A protein surface that mixes charged side chains with small nonpolar ones poses a chemical problem: a binder must cover the hydrocarbon while replacing the water it strips from polar groups. The site considered here, a helical stretch and neighbouring loops on a 2'-5' RNA ligase from Actinoplanes, was such a surface. The binder was a nanobody (VHH), numbered sequentially along its chain rather than by an antibody convention. All structures and changes in binding were computed, not measured.

Target sequence: MEPTHSALIVPVPEAEPAVADLRARLDRAASWGVPAHITVLYPFLPPAQLTPQVLAAIRLIAAGVPRFYLTLDRIGWFDDRVLWLSPSPAEPFRELTNRLAVRFPQTQPYEGEFADVIPHLTVGHDTPGLPEAAAQVQPLLPIRARVTSLRLIAGRREPGDSWHTLTDFPLG

Starting nanobody: EVQLVESGGGLVQAGGSLRLSCVASGIISDNYVMAWYRQPPGNERDWVATIYRDETSYADSVKGRFTVSRDNAKNTLYLQMNSLEPEDTATYYCWDRWSNIWGQGTLVTVSS

Co-folded model of the target and the binder:
């Protein structure tokens, strides 16, 4: 089956020891095959529109943001329904999102969707067990990571392991 | 919380010009994406223009005729609309990506 959706993410493999088992139970994106990550822009363009010109534009934007270190140093919540880990610094993620959003205006959120304004690594959402997950993760913070690339992934929004990497774009 | 208030709409003849303003009541900066959208009567809301720092982008239908700009000292986003056509008739909204807040809109009517 052809992918229907795409996303730009920063994978955070350093977080996997702390969150992989939790995400497998608590995060729908894990059931779709998406690794532990910080979302930069989702939804991105439909996969049929991912032309060489689009890929070149993403590469240029990514190259304009220096590589950096982050620390996942705090637990956060959206509306008591989404448990996440907060990266510090947040500004490089916001810069990536803003540069991509102005270049790809088709990707603006619909009414009622979250803007991708607060960079975060989701642990789980809309399910029982989130307070227990928070208690389990808390003593494992801080988690240090290095961000070197922006990743384009594509898949379908349904159960199954359909999401996969299309391209990694080096940061500057 | 940011509130956005659009103004500057009105009735104008085809070929004319209008300048829309969007004043933010909270703190904004050039570090946020802002945009103009429009909703023609009986239609969906369409993207018009986006600005982030020194970068802008425009819908094909308005390129060369519309210019988006911002004045951070006044917390104001502008849309300069030139060579207006009847198809530009719509309620125009500003949008702030940071807060995901929309303004209430300002009506622009272009008569033939």
């Amino acid at each position: 089956m052809e992918p229907t959706h795409s996303a730009l993410i920063v994978p955070v493999p350093e977080a996997e020891p702390a969150v992989a088992d939790l995400r497998a139970r608590l995060d729908r994106a894990a059931s779709w095959g998406v690794p532990a990550h910080i979302t930069v822009l989702y939804p991105f363009l439909p996969p049929a529109q991912l032309t060489p010109q689009v890929l070149a534009a993403i590469r240029l934007i990514a190259a304009g943001v220096p590589r950096f270190y982050l620390t996942l140093d705090r637990i956060g919540w959206f509306d008591d329904r989404v448990l996440w880990l907060s990266p510090s610094p947040a500004e490089p993620f916001r810069e990536l999102t803003n540069r991509l959003a102005v270049r790809f205006p088709q990707t603006q959120p619909y009414e009622g969707e979250f803007a991708d304004v607060i960079p975060h690594l989701t642990v789980g959402h809309d399910t029982p067990g989130l307070p227990e997950a928070a208690a389990q993760v808390q003593p494992l913070l801080p988690i240090r990571a290095r961000v070197t690339s922006l990743r384009l992934i594509a898949g379908r929004r349904e159960p199954g392991d359909s999401w996969h990497t299309l391209t990694d774009f080096p940061l500057g | 919380e940011v509130q956005l208030v659009e103004s500057g709409g009105g009735l104008v003849q085809a070929g004319g010009s209008l300048r829309l303003s969007c004043v933010a009541s909270g703190i904004i900066s050039d570090n946020y994406v802002m945009a103009w959208y429009r909703q023609p009567p009986g239609n969906e809301r369409d993207w018009v223009a986006t600005i982030y720092r020194d970068e802008t982008s425009y819908a094909d239908s308005v390129k060369g005729r519309f210019t988006v700009s911002r004045d951070n000292a006044k917390n104001t986003l502008y849309l300069q609309m030139n060579s207006l056509e009847p198809e530009d008739t719509a309620t125009y909204y500003c949008w702030d990506r940071w807060s995901n807040i929309w303004g209430q809109g300002t009506l622009v009517t272009v008569s033939s």

Each step was made on, and compared with, the parent sequence, meaning the best design up to that point.

## Step 1: Position 95

The first replacement was tryptophan 95 to alanine, in the binder's CDR3 loop. The tryptophan had rested against the target's Pro109. Owing to this change, the complex was predicted to weaken, and the starting sequence was kept. The variant gave no reliable bound structure. Proline rings stack well against aromatic faces, and a methyl group presumably offered too little surface.

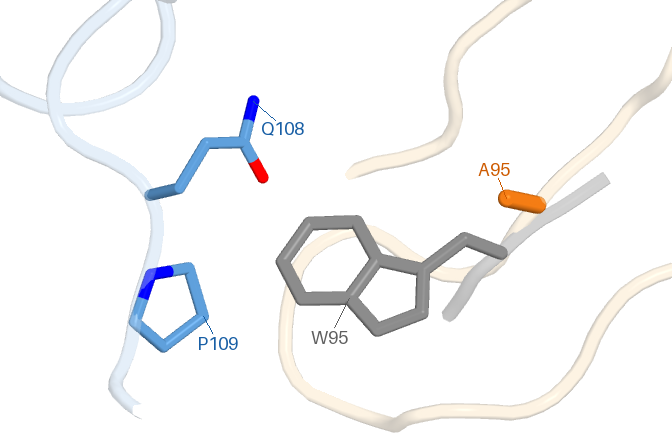
Tryptophan 95 to alanine is shown beside the target's Gln108 and Pro109, with the old side chain gray, the new one orange and target residues blue. Each close-up shows one of several predicted models, with close polar atoms joined by dashes; the description keeps to bonds found in a majority of the models.

## Step 2: Positions 31 and 57

Asparagine 31 to glycine in CDR1 was combined with serine 57 to asparagine in CDR2. Asn31 had made a backbone hydrogen bond to the target's Asn98, and Ser57 had bonded to the backbone of the target's Val102. For this variant, predicted binding improved greatly, and it became the parent sequence.

Gly31 only grazed the target's Asn98, while Asn57 bonded to the target backbone at both Val102 and Arg103. The longer amide may have reached groups that serine could not, but neither replacement was tested alone, so the credit could not be divided.

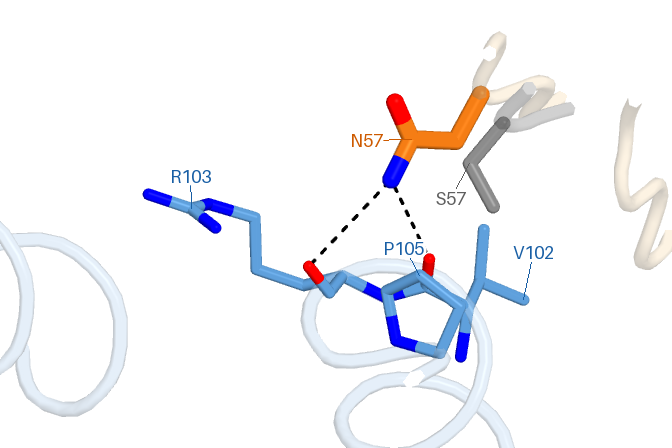
Serine 57 to asparagine is shown with the target's Val102, Arg103 and Pro105.

## Step 3: Position 31

Next came glycine 31 to alanine, at a residue only just in contact with the target's Asn98. The variant was judged likely to bind about as well as the parent sequence, which was retained. Ala31 formed a backbone hydrogen bond to that asparagine, but this brought no evident advantage.

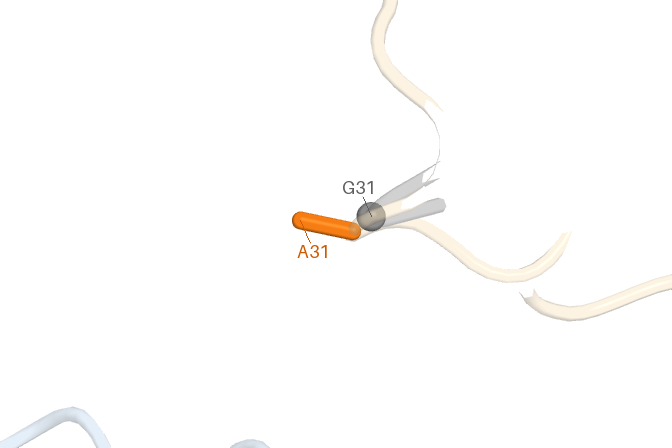
Glycine 31 to alanine is shown, with no target residue near enough to be drawn.

## Step 4: Positions 52 and 56

Two CDR2 replacements were paired: tyrosine 52 to aspartate and threonine 56 to isoleucine. Tyr52 had hydrogen-bonded to the target's Glu95 and lain against Glu95, Asn98, Arg99 and Val102, whereas Thr56 had merely brushed Val102. If tested, this variant was expected to come out far behind the parent sequence, and it was discarded.

No dependable complex emerged. Aspartate removed a broad ring and would have put negative charge near the target's Glu95, a plausible cause, although the isoleucine could not be excluded.

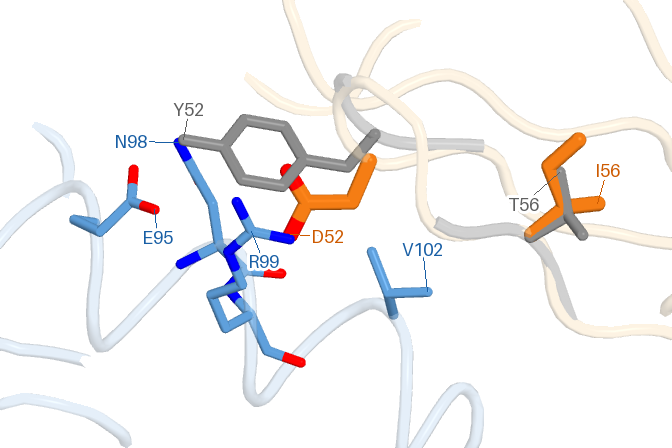
Tyrosine 52 to aspartate and threonine 56 to isoleucine are laid onto the earlier pose, with the target's Glu95, Asn98, Arg99 and Val102.

## Step 5: Positions 52 and 98

Tyrosine 52 to lysine was combined with tryptophan 98 to arginine in CDR3. Tyr52 had lain along the target helix, and Trp98 had touched the target's Val117. The pair seemed to diminish predicted affinity sharply and was not kept. The model could not place this binder with confidence. Exchanging aromatic rings for flexible, charged chains probably cost packing, though the share of each replacement was unknown.

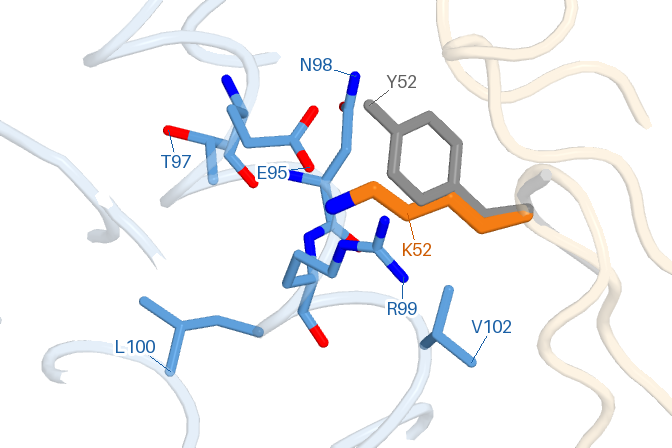
Tyrosine 52 to lysine is laid onto the earlier pose, near target residues including Glu95, Asn98, Arg99 and Val102.

## Step 6: Position 52

Tyrosine 52 to asparagine changed only the residue that spanned the target's Glu95, Asn98, Arg99 and Val102. With this replacement the modelled complex weakened, and the parent sequence stood.

Asn52 touched only the target's Val102. The binder's Arg53 also lost its salt bridge to Glu95, and its Asp54 lost one to Arg99, although Arg53 escaped the like charge of Arg99. The ring therefore appeared to help position its neighbours in the loop.

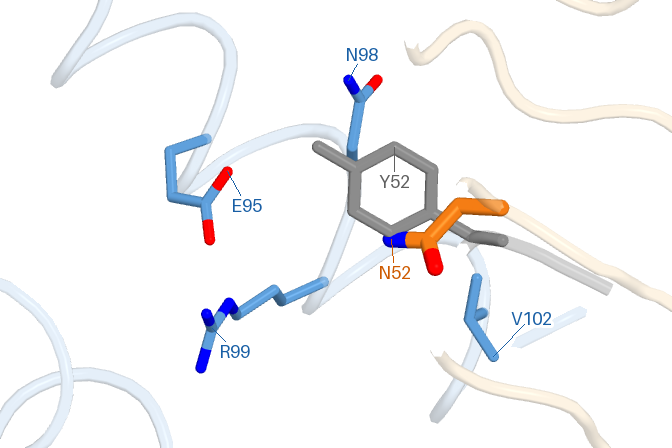
Tyrosine 52 to asparagine is shown with the target's Glu95, Asn98, Arg99 and Val102.

## Step 7: Position 52

Tyrosine 52 to glutamine put a longer amide in place of the same helix-contacting ring. For this variant, computed binding deteriorated severely, and it was set aside. No trustworthy bound arrangement was found. Glutamine can donate a hydrogen bond as tyrosine does, so that ability was apparently insufficient without the flat, rigid surface.

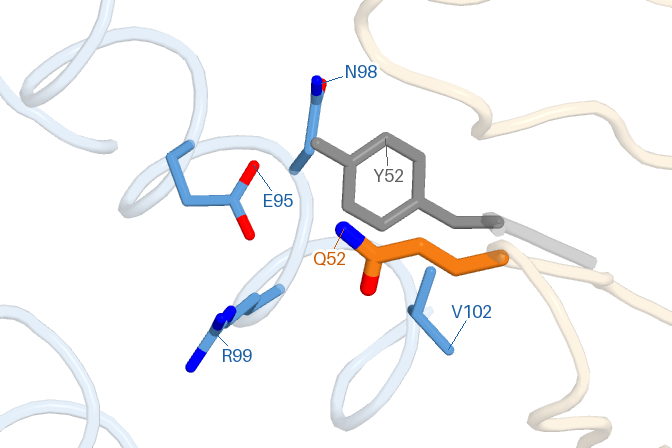
Tyrosine 52 to glutamine is shown with the target's Glu95, Asn98, Arg99 and Val102.

## Step 8: Position 55

The replacement was glutamate 55 to leucine, in CDR2. The glutamate had formed a salt bridge with the target's Arg99 and touched Val102. The variant was predicted to bind more avidly than the parent sequence and took its place.

Leu55 lay against the target's Arg99. The binder's Asp54 lost its own bridge to that arginine, while Arg53 was no longer close to its like charge. Exposed salt bridges often yield little once the cost of shedding water is paid, so nonpolar contact and reduced repulsion may have outweighed them.

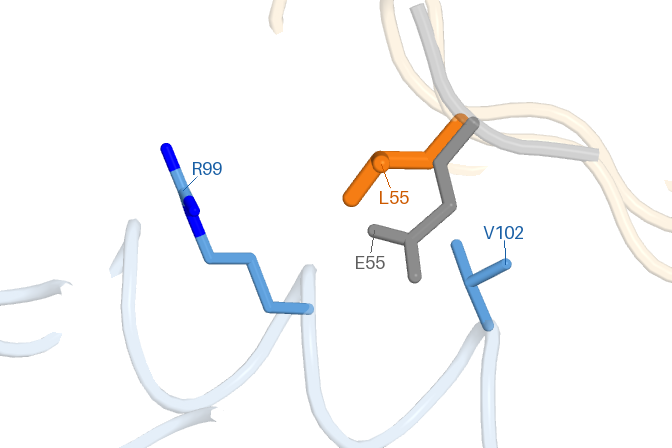
Glutamate 55 to leucine is shown with the target's Arg99 and Val102.

## Step 9: Position 53

Arginine 53 to tyrosine altered a CDR2 residue that had formed salt bridges with the target's Glu91 and Glu95. In a test, this variant was expected to fall behind the parent sequence, so arginine stayed. Tyr53 made no persistent contact with the target. Unlike the charge at position 55, this one seemed useful, probably because it complemented an acidic patch.

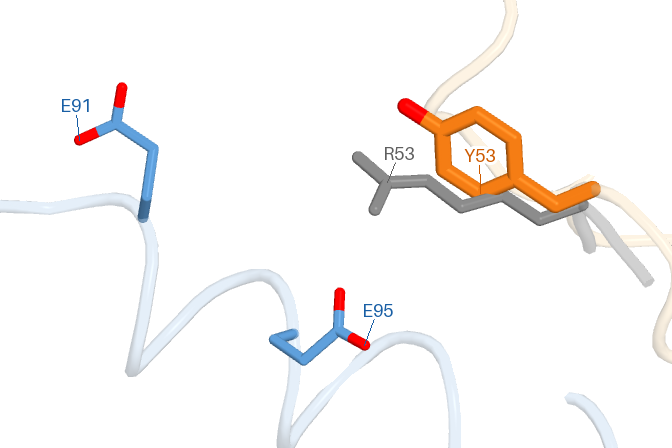
Arginine 53 to tyrosine is shown with the target's Glu91 and Glu95.

## Step 10: Position 95

Tryptophan 95 to tyrosine shrank the ring that rested on the target's Gln108 and Pro109. The replacement seemed to leave predicted affinity intact, and the parent sequence was unchanged. Tyr95 touched those residues only lightly, while the binder's Val33 gained contact with the target's Ala101. Taken with the alanine result, this suggested that a smaller aromatic ring could serve where a methyl group could not.

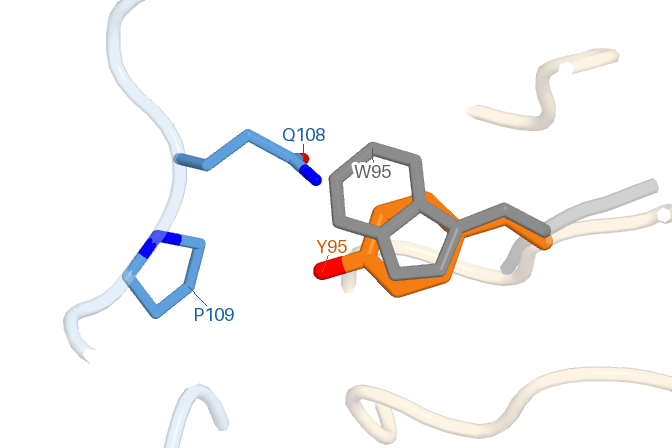
Tryptophan 95 to tyrosine is shown with the target's Gln108 and Pro109.

## Step 11: Positions 52 and 56

Tyrosine 52 to phenylalanine was paired with threonine 56 to asparagine. The tyrosine hydroxyl had bonded to the target's Glu95, and the threonine had skimmed Val102. Owing to these replacements, the complex was computed to weaken, and neither was adopted.

Phe52 kept the ring's packing but not its hydrogen bond, and Asn56 remained marginal. The binder's Tyr37 gained contact with the target's Gln108, while its Trp98 left Arg94. The missing hydroxyl was a reasonable explanation, though the pairing left it unproven.

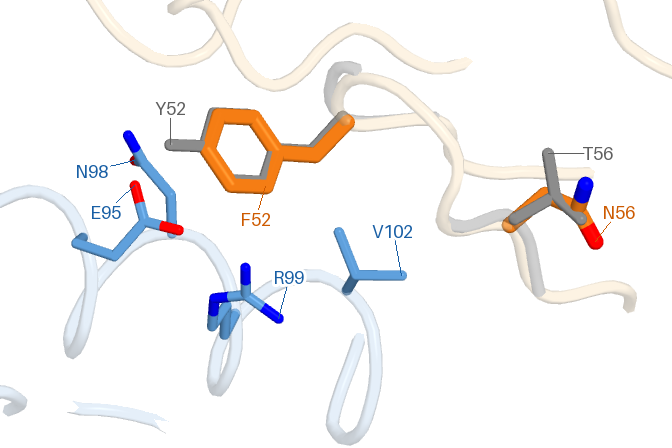
Tyrosine 52 to phenylalanine and threonine 56 to asparagine are shown with the target's Glu95, Asn98, Arg99 and Val102.

## Step 12: Position 52

Tyrosine 52 to asparagine was repeated, now with Leu55 present and the ring still covering the same stretch of helix. Predicted binding deteriorated greatly, and tyrosine was retained.

Asn52 reached only the target's Asn98. The binder's Arg53 lost its bridge to Glu91 and its Trp98 lost contact with Arg94, although its Tyr37 met Gln108. In both backgrounds, the small amide seemed unable to fill the ring's place.

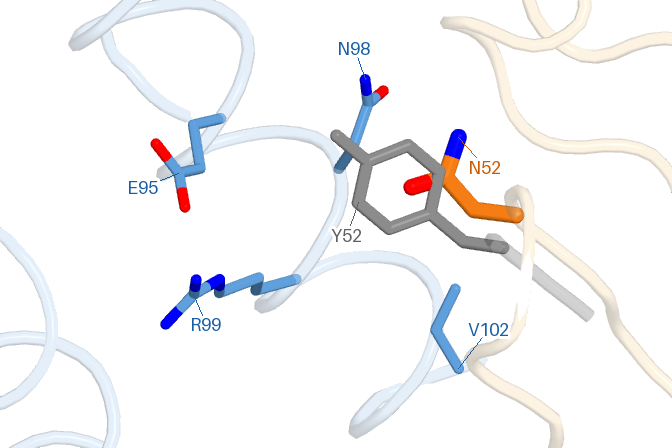
Tyrosine 52 to asparagine is shown with the target's Glu95, Asn98, Arg99 and Val102.

## Step 13: Position 31

The replacement was glycine 31 to serine. In the current parent sequence, the glycine made a backbone hydrogen bond to the target's Asn98. The variant was expected to bind about equally well and was not carried forward. Ser31 kept the bond, and the binder's Tyr37 gained contact with the target's Gln108. A contact made through the backbone probably explained why small side chains were interchangeable here.

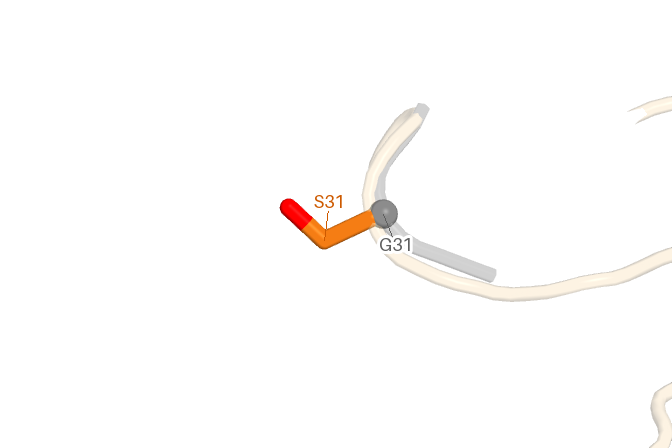
Glycine 31 to serine is shown, with no target residue close enough to appear.

## Step 14: Position 50

Threonine 50 to isoleucine changed a CDR2 residue that lay against the target's Val102. If tested, the variant was expected to come out ahead, and it became the parent sequence.

Ile50 covered the target's Val102 and Pro105. The binder's Asn57 also reached Pro105, and its Tyr37 bonded to the backbone of Gln108 and met Pro109. In exchange, the binder's Tyr52, Arg97 and Trp98 lost contact with Val102, Ala101 and Arg94, respectively. Isoleucine keeps threonine's branched shape but is larger and wholly nonpolar, which probably suited this hydrocarbon patch.

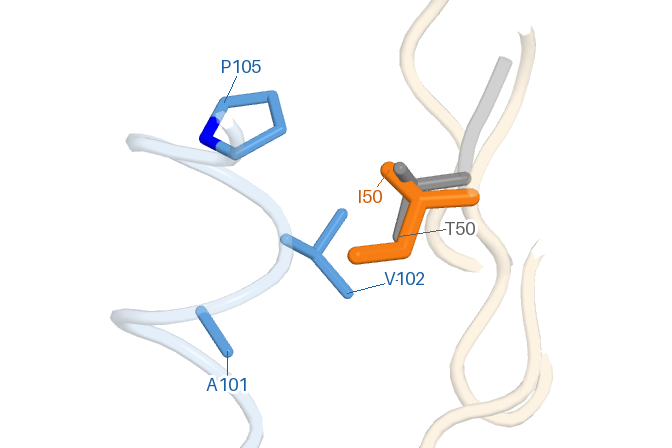
Threonine 50 to isoleucine is shown with the target's Ala101, Val102 and Pro105.

## Step 15: Positions 53 and 100

Arginine 53 to tyrosine was combined with asparagine 100 to isoleucine in CDR3. Arg53 had paired with the target's Glu95, and Asn100 had lightly touched the target's Tyr110. The combination seemed to diminish predicted affinity greatly and was rejected.

Tyr53 again found no stable partner. Ile100 lay against the target's Ala115 and Val117, and the binder's Tyr52 regained Val102, but its Tyr37 lost the bond to Gln108 and its Arg97 lost a salt bridge to Asp116. Tyr53 alone had been unfavourable in step 9, and the isoleucine may have added to the loss by displacing CDR3.

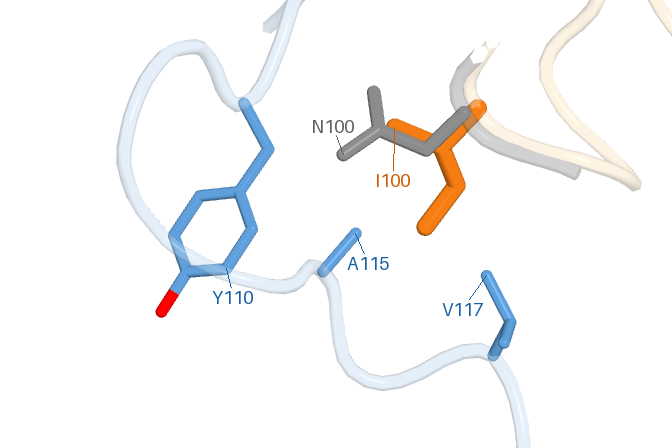
Asparagine 100 to isoleucine is shown with the target's Tyr110, Ala115 and Val117.

## The resulting design

The best design came from step 14 and carried Gly31, Ile50, Leu55 and Asn57. It was predicted to bind far better than the starting nanobody, with a confidently modelled interface.

Final sequence: EVQLVESGGGLVQAGGSLRLSCVASGIISDGYVMAWYRQPPGNERDWVAIIYRDLTNYADSVKGRFTVSRDNAKNTLYLQMNSLEPEDTATYYCWDRWSNIWGQGTLVTVSS

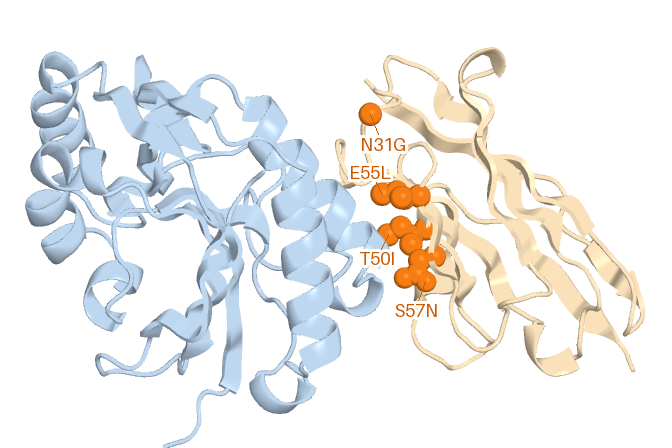
The final complex is shown with the target pale blue, the binder pale orange and side chains that differ from the start as orange spheres.

## What the target wanted

The predictions favoured an interface centred on CDR2. The binder's Tyr52 lay along the target helix and bonded to Glu95, with Arg53 supplying a complementary charge. Nonpolar Ile50 suited the target's Val102 and Pro105, and Asn57 bonded to the nearby backbone, though its benefit was seen only together with Gly31. Leucine was preferred to glutamate at position 55, although it made no clear contact in the final model.

At the target's loops, the predictions favoured tryptophan or tyrosine at binder position 95, against Gln108 and Pro109. The binder's Tyr37, Arg97 and Trp98 added contacts with Gln108, Asp116 and Val117, respectively, but were never varied alone. Position 31 accepted glycine, alanine or serine. The changes to avoid, by these predictions, were any of the tested departures from Tyr52, tyrosine in place of Arg53, and truncation of the ring at position 95.